Client: My target is Lgg-1: MKWVYKEENNFEKRKAEGDKIRRKYPDRIPVIVEKAPKSRLRDLDKKKYLVPSDLTVGQFYFLIRKRIHLRPEDALFFFVNNVIPQTMTTMGQLYQDHHEEDLFLYIAYSDESVYGA

My starting design is a 73-residue minibinder: SEEEEEEIYKRKLEKIEEELSFATNEEIEVLRYLSGGKSNPKFTKKQEKEIAKADRPVVKAERKLRKLKREYQ

Computed backbone of the complex, before any changes:
Amino acid sequence: MKWVYKEENNFEKRKAEGDKIRRKYPDRIPVIVEKAPKSRLRDLDKKKYLVPSDLTVGQFYFLIRKRIHLRPEDALFFFVNNVIPQTMTTMGQLYQDHHEEDLFLYIAYSDESVYGA
Amino acid sequence: SEEEEEEIYKRKLEKIEEELSFATNEEIEVLRYLSGGKSNPKFTKKQEKEIAKADRPVVKAERKLRKLKREYQ
């Protein structure tokens, strides 16, 4: 996936920002959320989120659905390293397992259950 | 100058992003409180109204962000 955040910010800048966030807010998880390239969903106005470590994927789903104006019947899937995380997983657990070297967790969202198709 | 305009844009953007981040965090806390720790919460109409109330400052900040981006494109 091509992340707009990475295109707009080189690695050194992202790493410095990630370091600052983790030092200033050690109980919060820095997350980048972007639409999967082929998805027909609305783009988010805000890509960078600072969330509590104990927030679950299911709770984060609810937040993102509101930001992109989804109805209850509309499909939404998250992808972390091309895998759909379980709704009971916490953001802290996802971060521990999947954060990148710039100290951000990257989440793609799509209306389809197959990433990159 | 273009450099001065870019600096003004960056300052305005930073302020709106701070407002958006603060409002987003407040809404997240309301969601956590109302969820009671459940991963897939169902909310009553009263609770949805409370969430909607917390959502309004987020929508307001998002509108400011979109307006700023249009002005400087």

How does it sit?

Consultant: All the structures and outcomes here come from computation, not measurement. The binder's first helix lays I28 against the target's P52, L55 and L63, and L31 against its F62 and L63. Around that hydrophobic patch, binder E29 and R32 form salt bridges with target R28 and D54, respectively. The binder's loop brings F43 to target F62, and its second helix adds I51 there. Binder E27, D55, V58 and E62 gather around target R67.

Client: What does E62S do in the second helix?

Consultant: It ranks far lower than the start. Binder E62 pairs with target R67, despite lying near the like-charged target D45. Serine cannot supply that salt bridge, which may explain the loss, but this design has no reliable modelled placement to inspect.

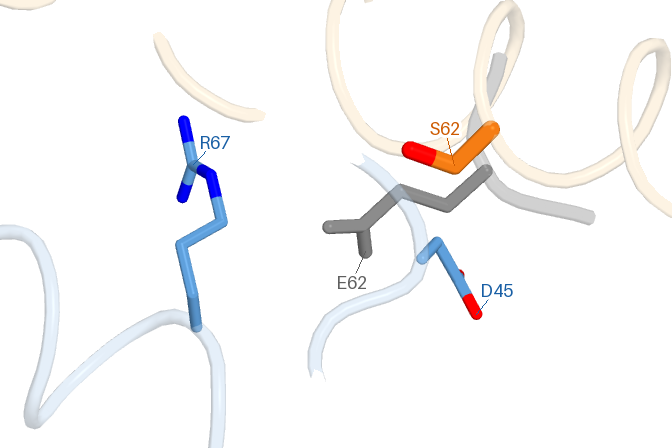
E62S near target D45 and R67, with the old side chain gray, the new one orange and target residues blue. Only one of the repeated predictions is pictured each time, with dashes for its possible hydrogen bonds; the text goes by what most predictions agree on, which may be fewer bonds.

Client: And I51E, in the same helix?

Consultant: Predicted binding is much weaker. Binder I51 rests against target F62 and K66, and with glutamate the binder cannot be placed with confidence. A charge is probably a poor substitute for hydrocarbon beside an aromatic ring, even with a lysine nearby.

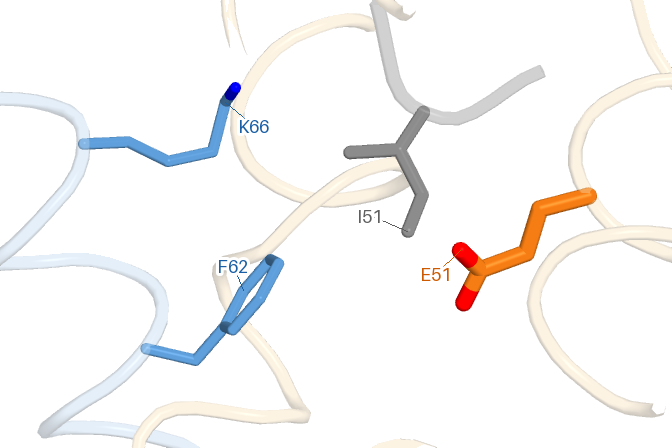
I51E laid onto the earlier design's pose, beside target F62 and K66.

Client: What about E27D+I51Y, one swap in each helix?

Consultant: The pair ranks lower. Binder D27 keeps the salt bridge to target R67 but loses the longer glutamate's contact with target L63. Binder Y51 meets target F62 and K66, as isoleucine does. Elsewhere, the binder's loop gains backbone hydrogen bonds while its S21 loses one to target K46. Neither swap can be blamed alone.

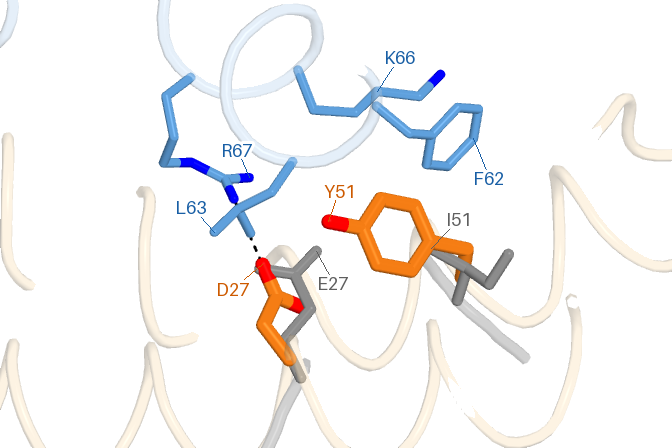
E27D+I51Y with target F62, L63, K66 and R67.

Client: How does R32V fare in the first helix?

Consultant: It ranks about the same, so the start remains the working design. Binder R32 touches target P52 and bridges to D54, whereas valine only grazes target P52, L55 and Q59. That salt bridge may be worth little, or a new backbone hydrogen bond from binder S39 to target T56 may compensate.

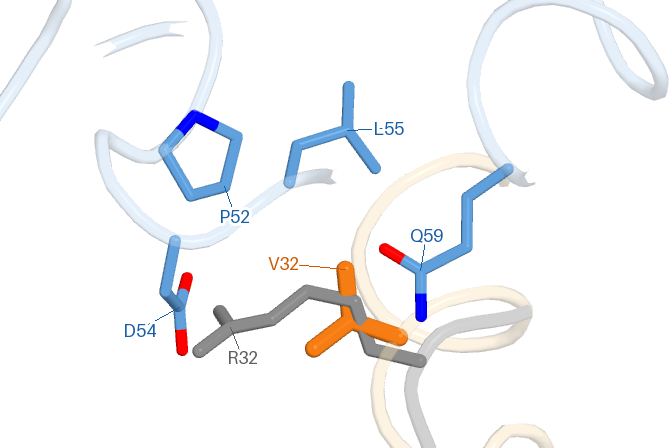
R32V with target P52, D54, L55 and Q59.

Client: What happens with E27Y?

Consultant: Predicted binding is much stronger, and this becomes the working design. Binder Y27 gives up glutamate's salt bridge to target R67 and stays against target L63. A broad aromatic ring plausibly covers that leucine better, while other binder acids remain to serve the arginine. The gain comes even though binder L31 loses touch with target L63, and binder I51 with target K66.

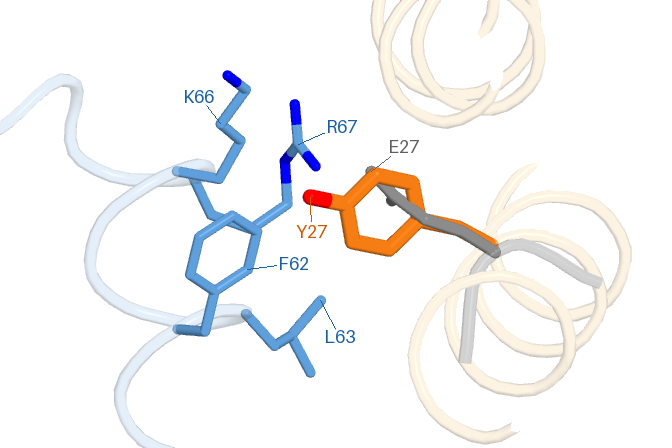
E27Y with target F62, L63, K66 and R67.

Client: And S35T, toward the end of that helix?

Consultant: The ranking is essentially unchanged, and the swap is not kept. Threonine hydrogen-bonds to target Q59 just as serine does in the working design. Its extra methyl brings no evident benefit, and binder S39 loses contact with target M88.

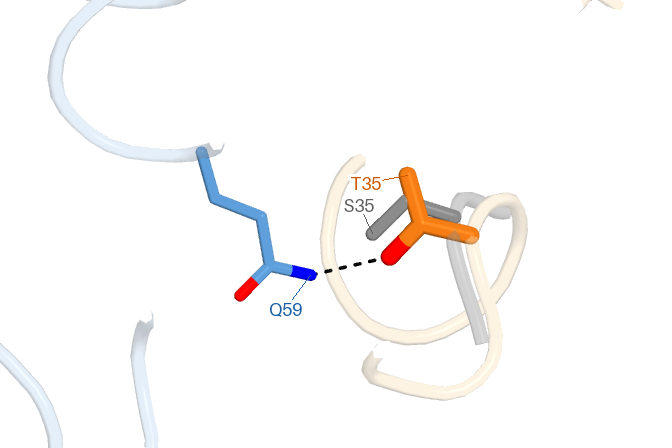
S35T beside target Q59.

Client: What about R32F+D55E?

Consultant: The calculation strongly disfavors it. Binder F32 lies against target D54 and L55, without arginine's salt bridge to that aspartate. Binder E55 keeps its bridge to target R67 and adds packing there. Since R32V is tolerated in the starting design, the lost bridge seems an incomplete explanation. A bulky ring beside an acid, or the longer side chain at binder position 55, could be responsible.

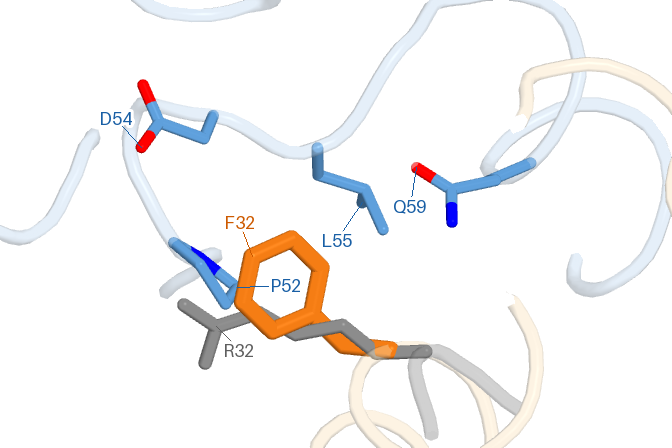
R32F with target P52, D54, L55 and Q59.

Client: How does S35A compare?

Consultant: It ranks higher and joins E27Y in the working design. Alanine replaces serine's hydrogen bond to target Q59 with simple packing, and the backbone of binder K38 now hydrogen-bonds to that glutamine. Serine and threonine both engage it through a hydroxyl, so a small nonpolar residue may free it for a better partner.

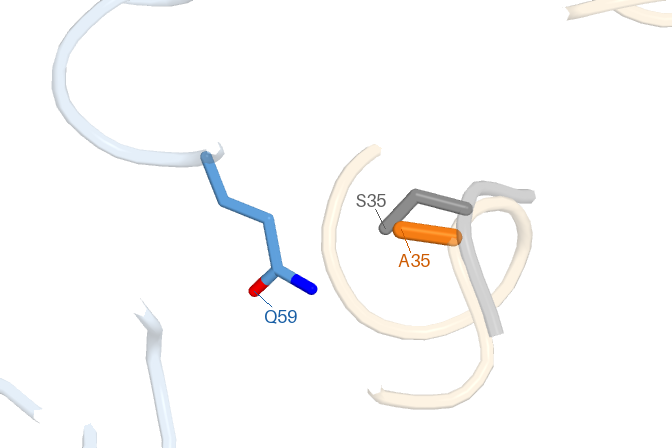
S35A beside target Q59.

Client: What does D55E+R66K do in the second helix?

Consultant: It is computed to be very unfavorable, although both charges are preserved. Binder E55 still pairs with target R67 but loses aspartate's contact with target K66. The new binder lysine pairs with target D45, as the arginine does. However, the pose shifts, breaking the links from binder S21 to target K46 and from binder E29 to target R28. Both designs containing D55E fall sharply, which casts suspicion on it without isolating it.

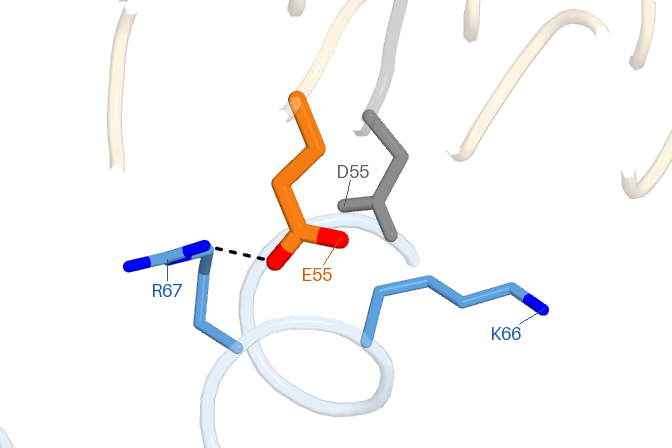
D55E with target K66 and R67.

Client: And V58R?

Consultant: That design ranks far lower. Binder V58 sits against target R67, so arginine would bring bulk and positive charge up to another arginine. Crowding or repulsion is only an inference, because the prediction settles on no dependable arrangement.

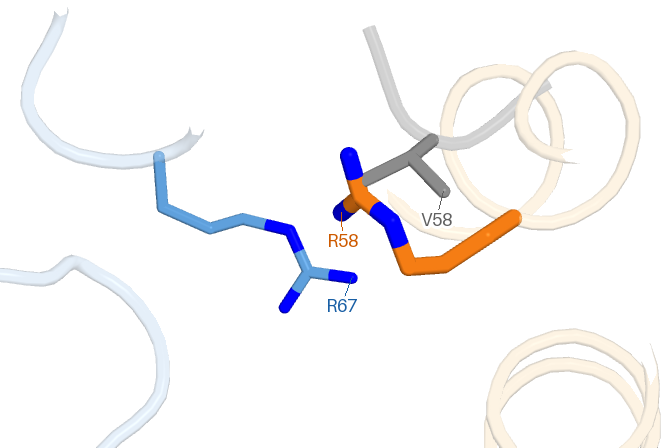
V58R beside target R67.

Client: What comes of K15P+I51L?

Consultant: The calculation favors it, and both swaps enter the working design. Binder position 15, in the first helix, has no consistent target contact before or after. Binder L51 touches target F62 as isoleucine does, and binder D55 gains a salt bridge to target K66. Leucine may fit the ring better, or proline, which tends to disrupt helices, may adjust the fold. Their contributions cannot be separated.

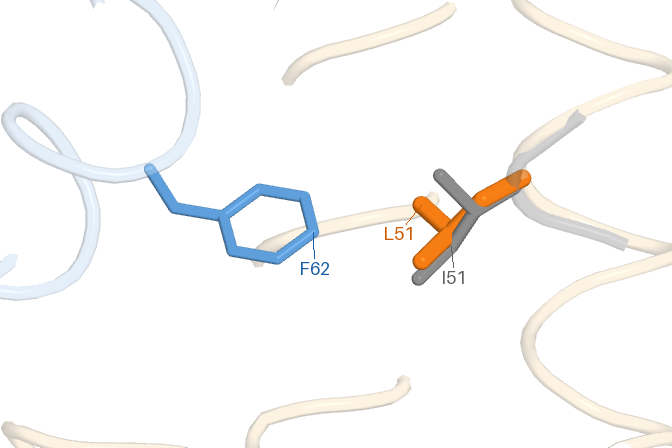
I51L beside target F62.

Client: How about L31V in the first helix?

Consultant: Predicted binding is weaker. Valine retains leucine's contact with target F62 and adds target Q59, but the loop contacts rearrange and binder D55 loses its bridge to target K66. The shorter, beta-branched side chain may fill this space less well.

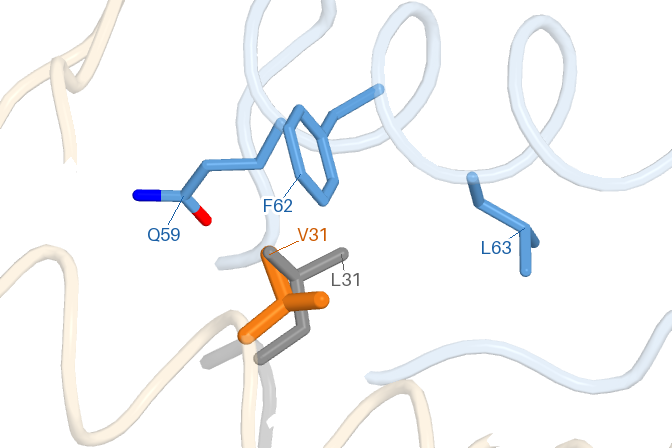
L31V with target Q59, F62 and L63.

Client: And L20Q+S39N, in the first helix and the loop?

Consultant: Together they rank far lower. Binder Q20 stays against target K46, like leucine. Binder N39 keeps serine's contacts with target T87 and M88, adding a hydrogen bond to the former and a contact with target T56. These contacts do not explain the drop.

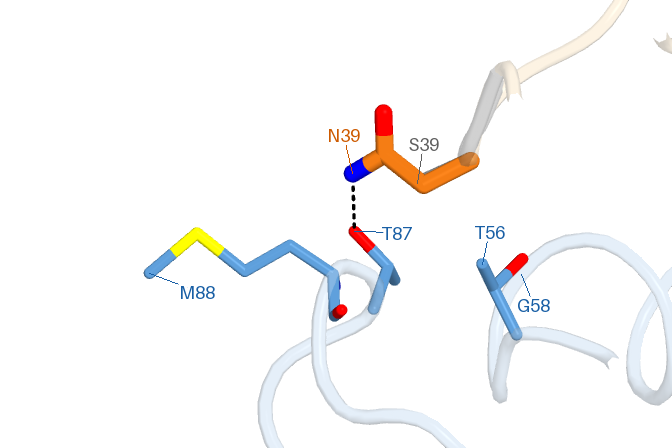
S39N with target T56, G58, T87 and M88.

Client: What does V58E do?

Consultant: It is strongly disfavored by the calculation. Glutamate keeps valine's contact with target R67 and forms salt bridges to target K66 and R67, but binder D55 loses its own bridge to that arginine. The acids may compete. With both charges faring badly here, the position seems to suit a compact nonpolar side chain.

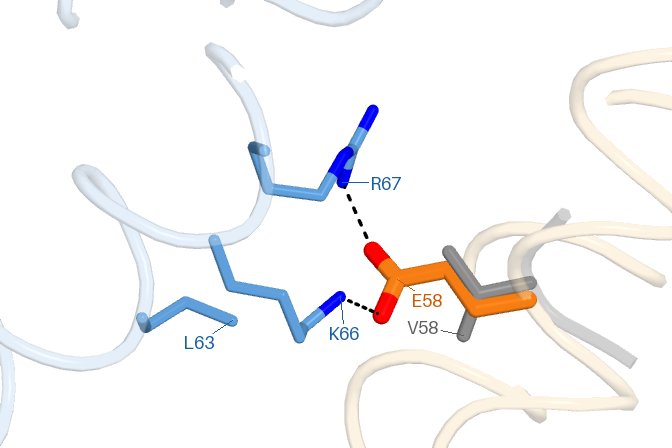
V58E with target L63, K66 and R67.

Client: What about L20F?

Consultant: Predicted binding is far weaker. The ring keeps leucine's contact with target K46 and reaches target D45. Meanwhile, salt bridges vanish between binder D55 and target K66, and between binder E62 and target R67. The added bulk may disturb how the second helix sits.

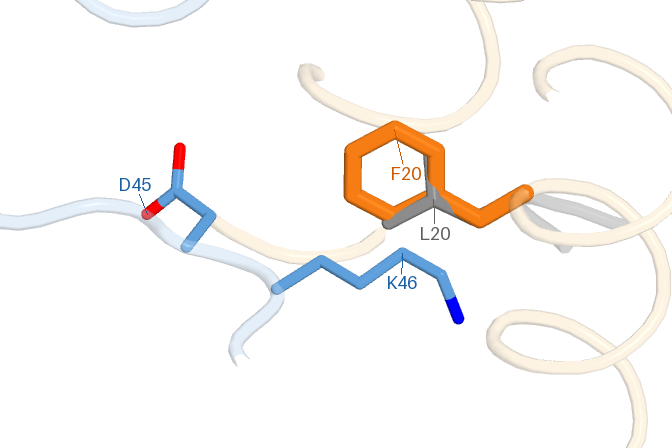
L20F with target D45 and K46.

Client: And L31V+R66L?

Consultant: This pair is computed to be highly unfavorable. Binder V31 touches target Q59 instead of F62, and binder L51 also leaves that ring. Binder L66 only brushes target D45, losing arginine's salt bridge, though also its like-charge proximity to target R42. The fall exceeds that of L31V alone, suggesting that R66L adds a cost in this setting.

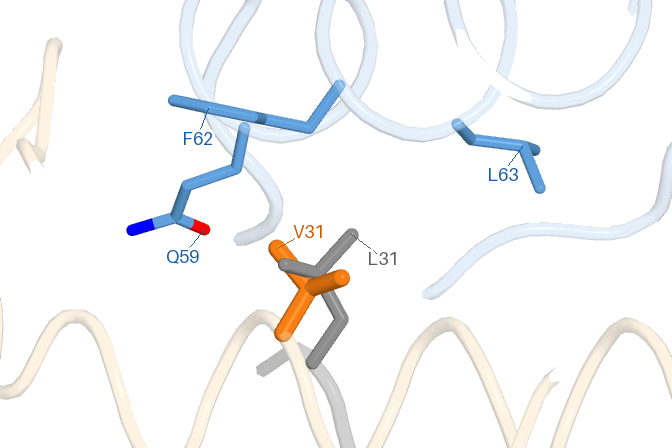
L31V with target Q59, F62 and L63.

Client: Which design comes out best overall?

Consultant: The one carrying K15P+E27Y+S35A+I51L, which ranks far higher than the start and has a confidently predicted interface: SEEEEEEIYKRKLEPIEEELSFATNEYIEVLRYLAGGKSNPKFTKKQEKELAKADRPVVKAERKLRKLKREYQ

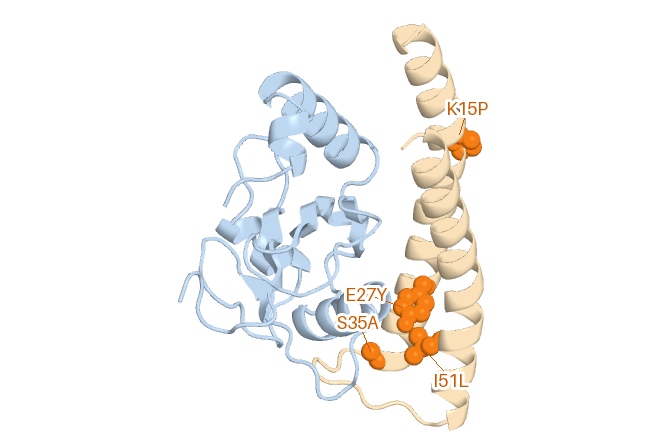
The whole final complex, with the target pale blue, the binder pale orange and side chains that differ from the start as orange spheres.

Client: So what does this target want from a binder?

Consultant: The predictions favor hydrophobic cover over target P52, L55, F62 and L63, supplied by binder Y27, I28, L31, F43 and L51. Tyrosine at binder position 27 gives the largest gain, and alanine at 35 helps beside target Q59. The benefit of binder L51 is seen only together with P15.

Around target K66 and R67, they favor binder acids D55 and E62 flanking a small nonpolar V58. They also favor keeping binder L20 against target K46 and binder R66 paired with target D45, while binder position 32 tolerates valine, at least in the starting design.

On the binder, they argue against an acid at 51, either charge at 58, serine at 62, valine at 31 and phenylalanine at 20. Extra contacts are no guarantee of stronger predicted binding, especially when they come at the expense of existing salt bridges to target K66 and R67.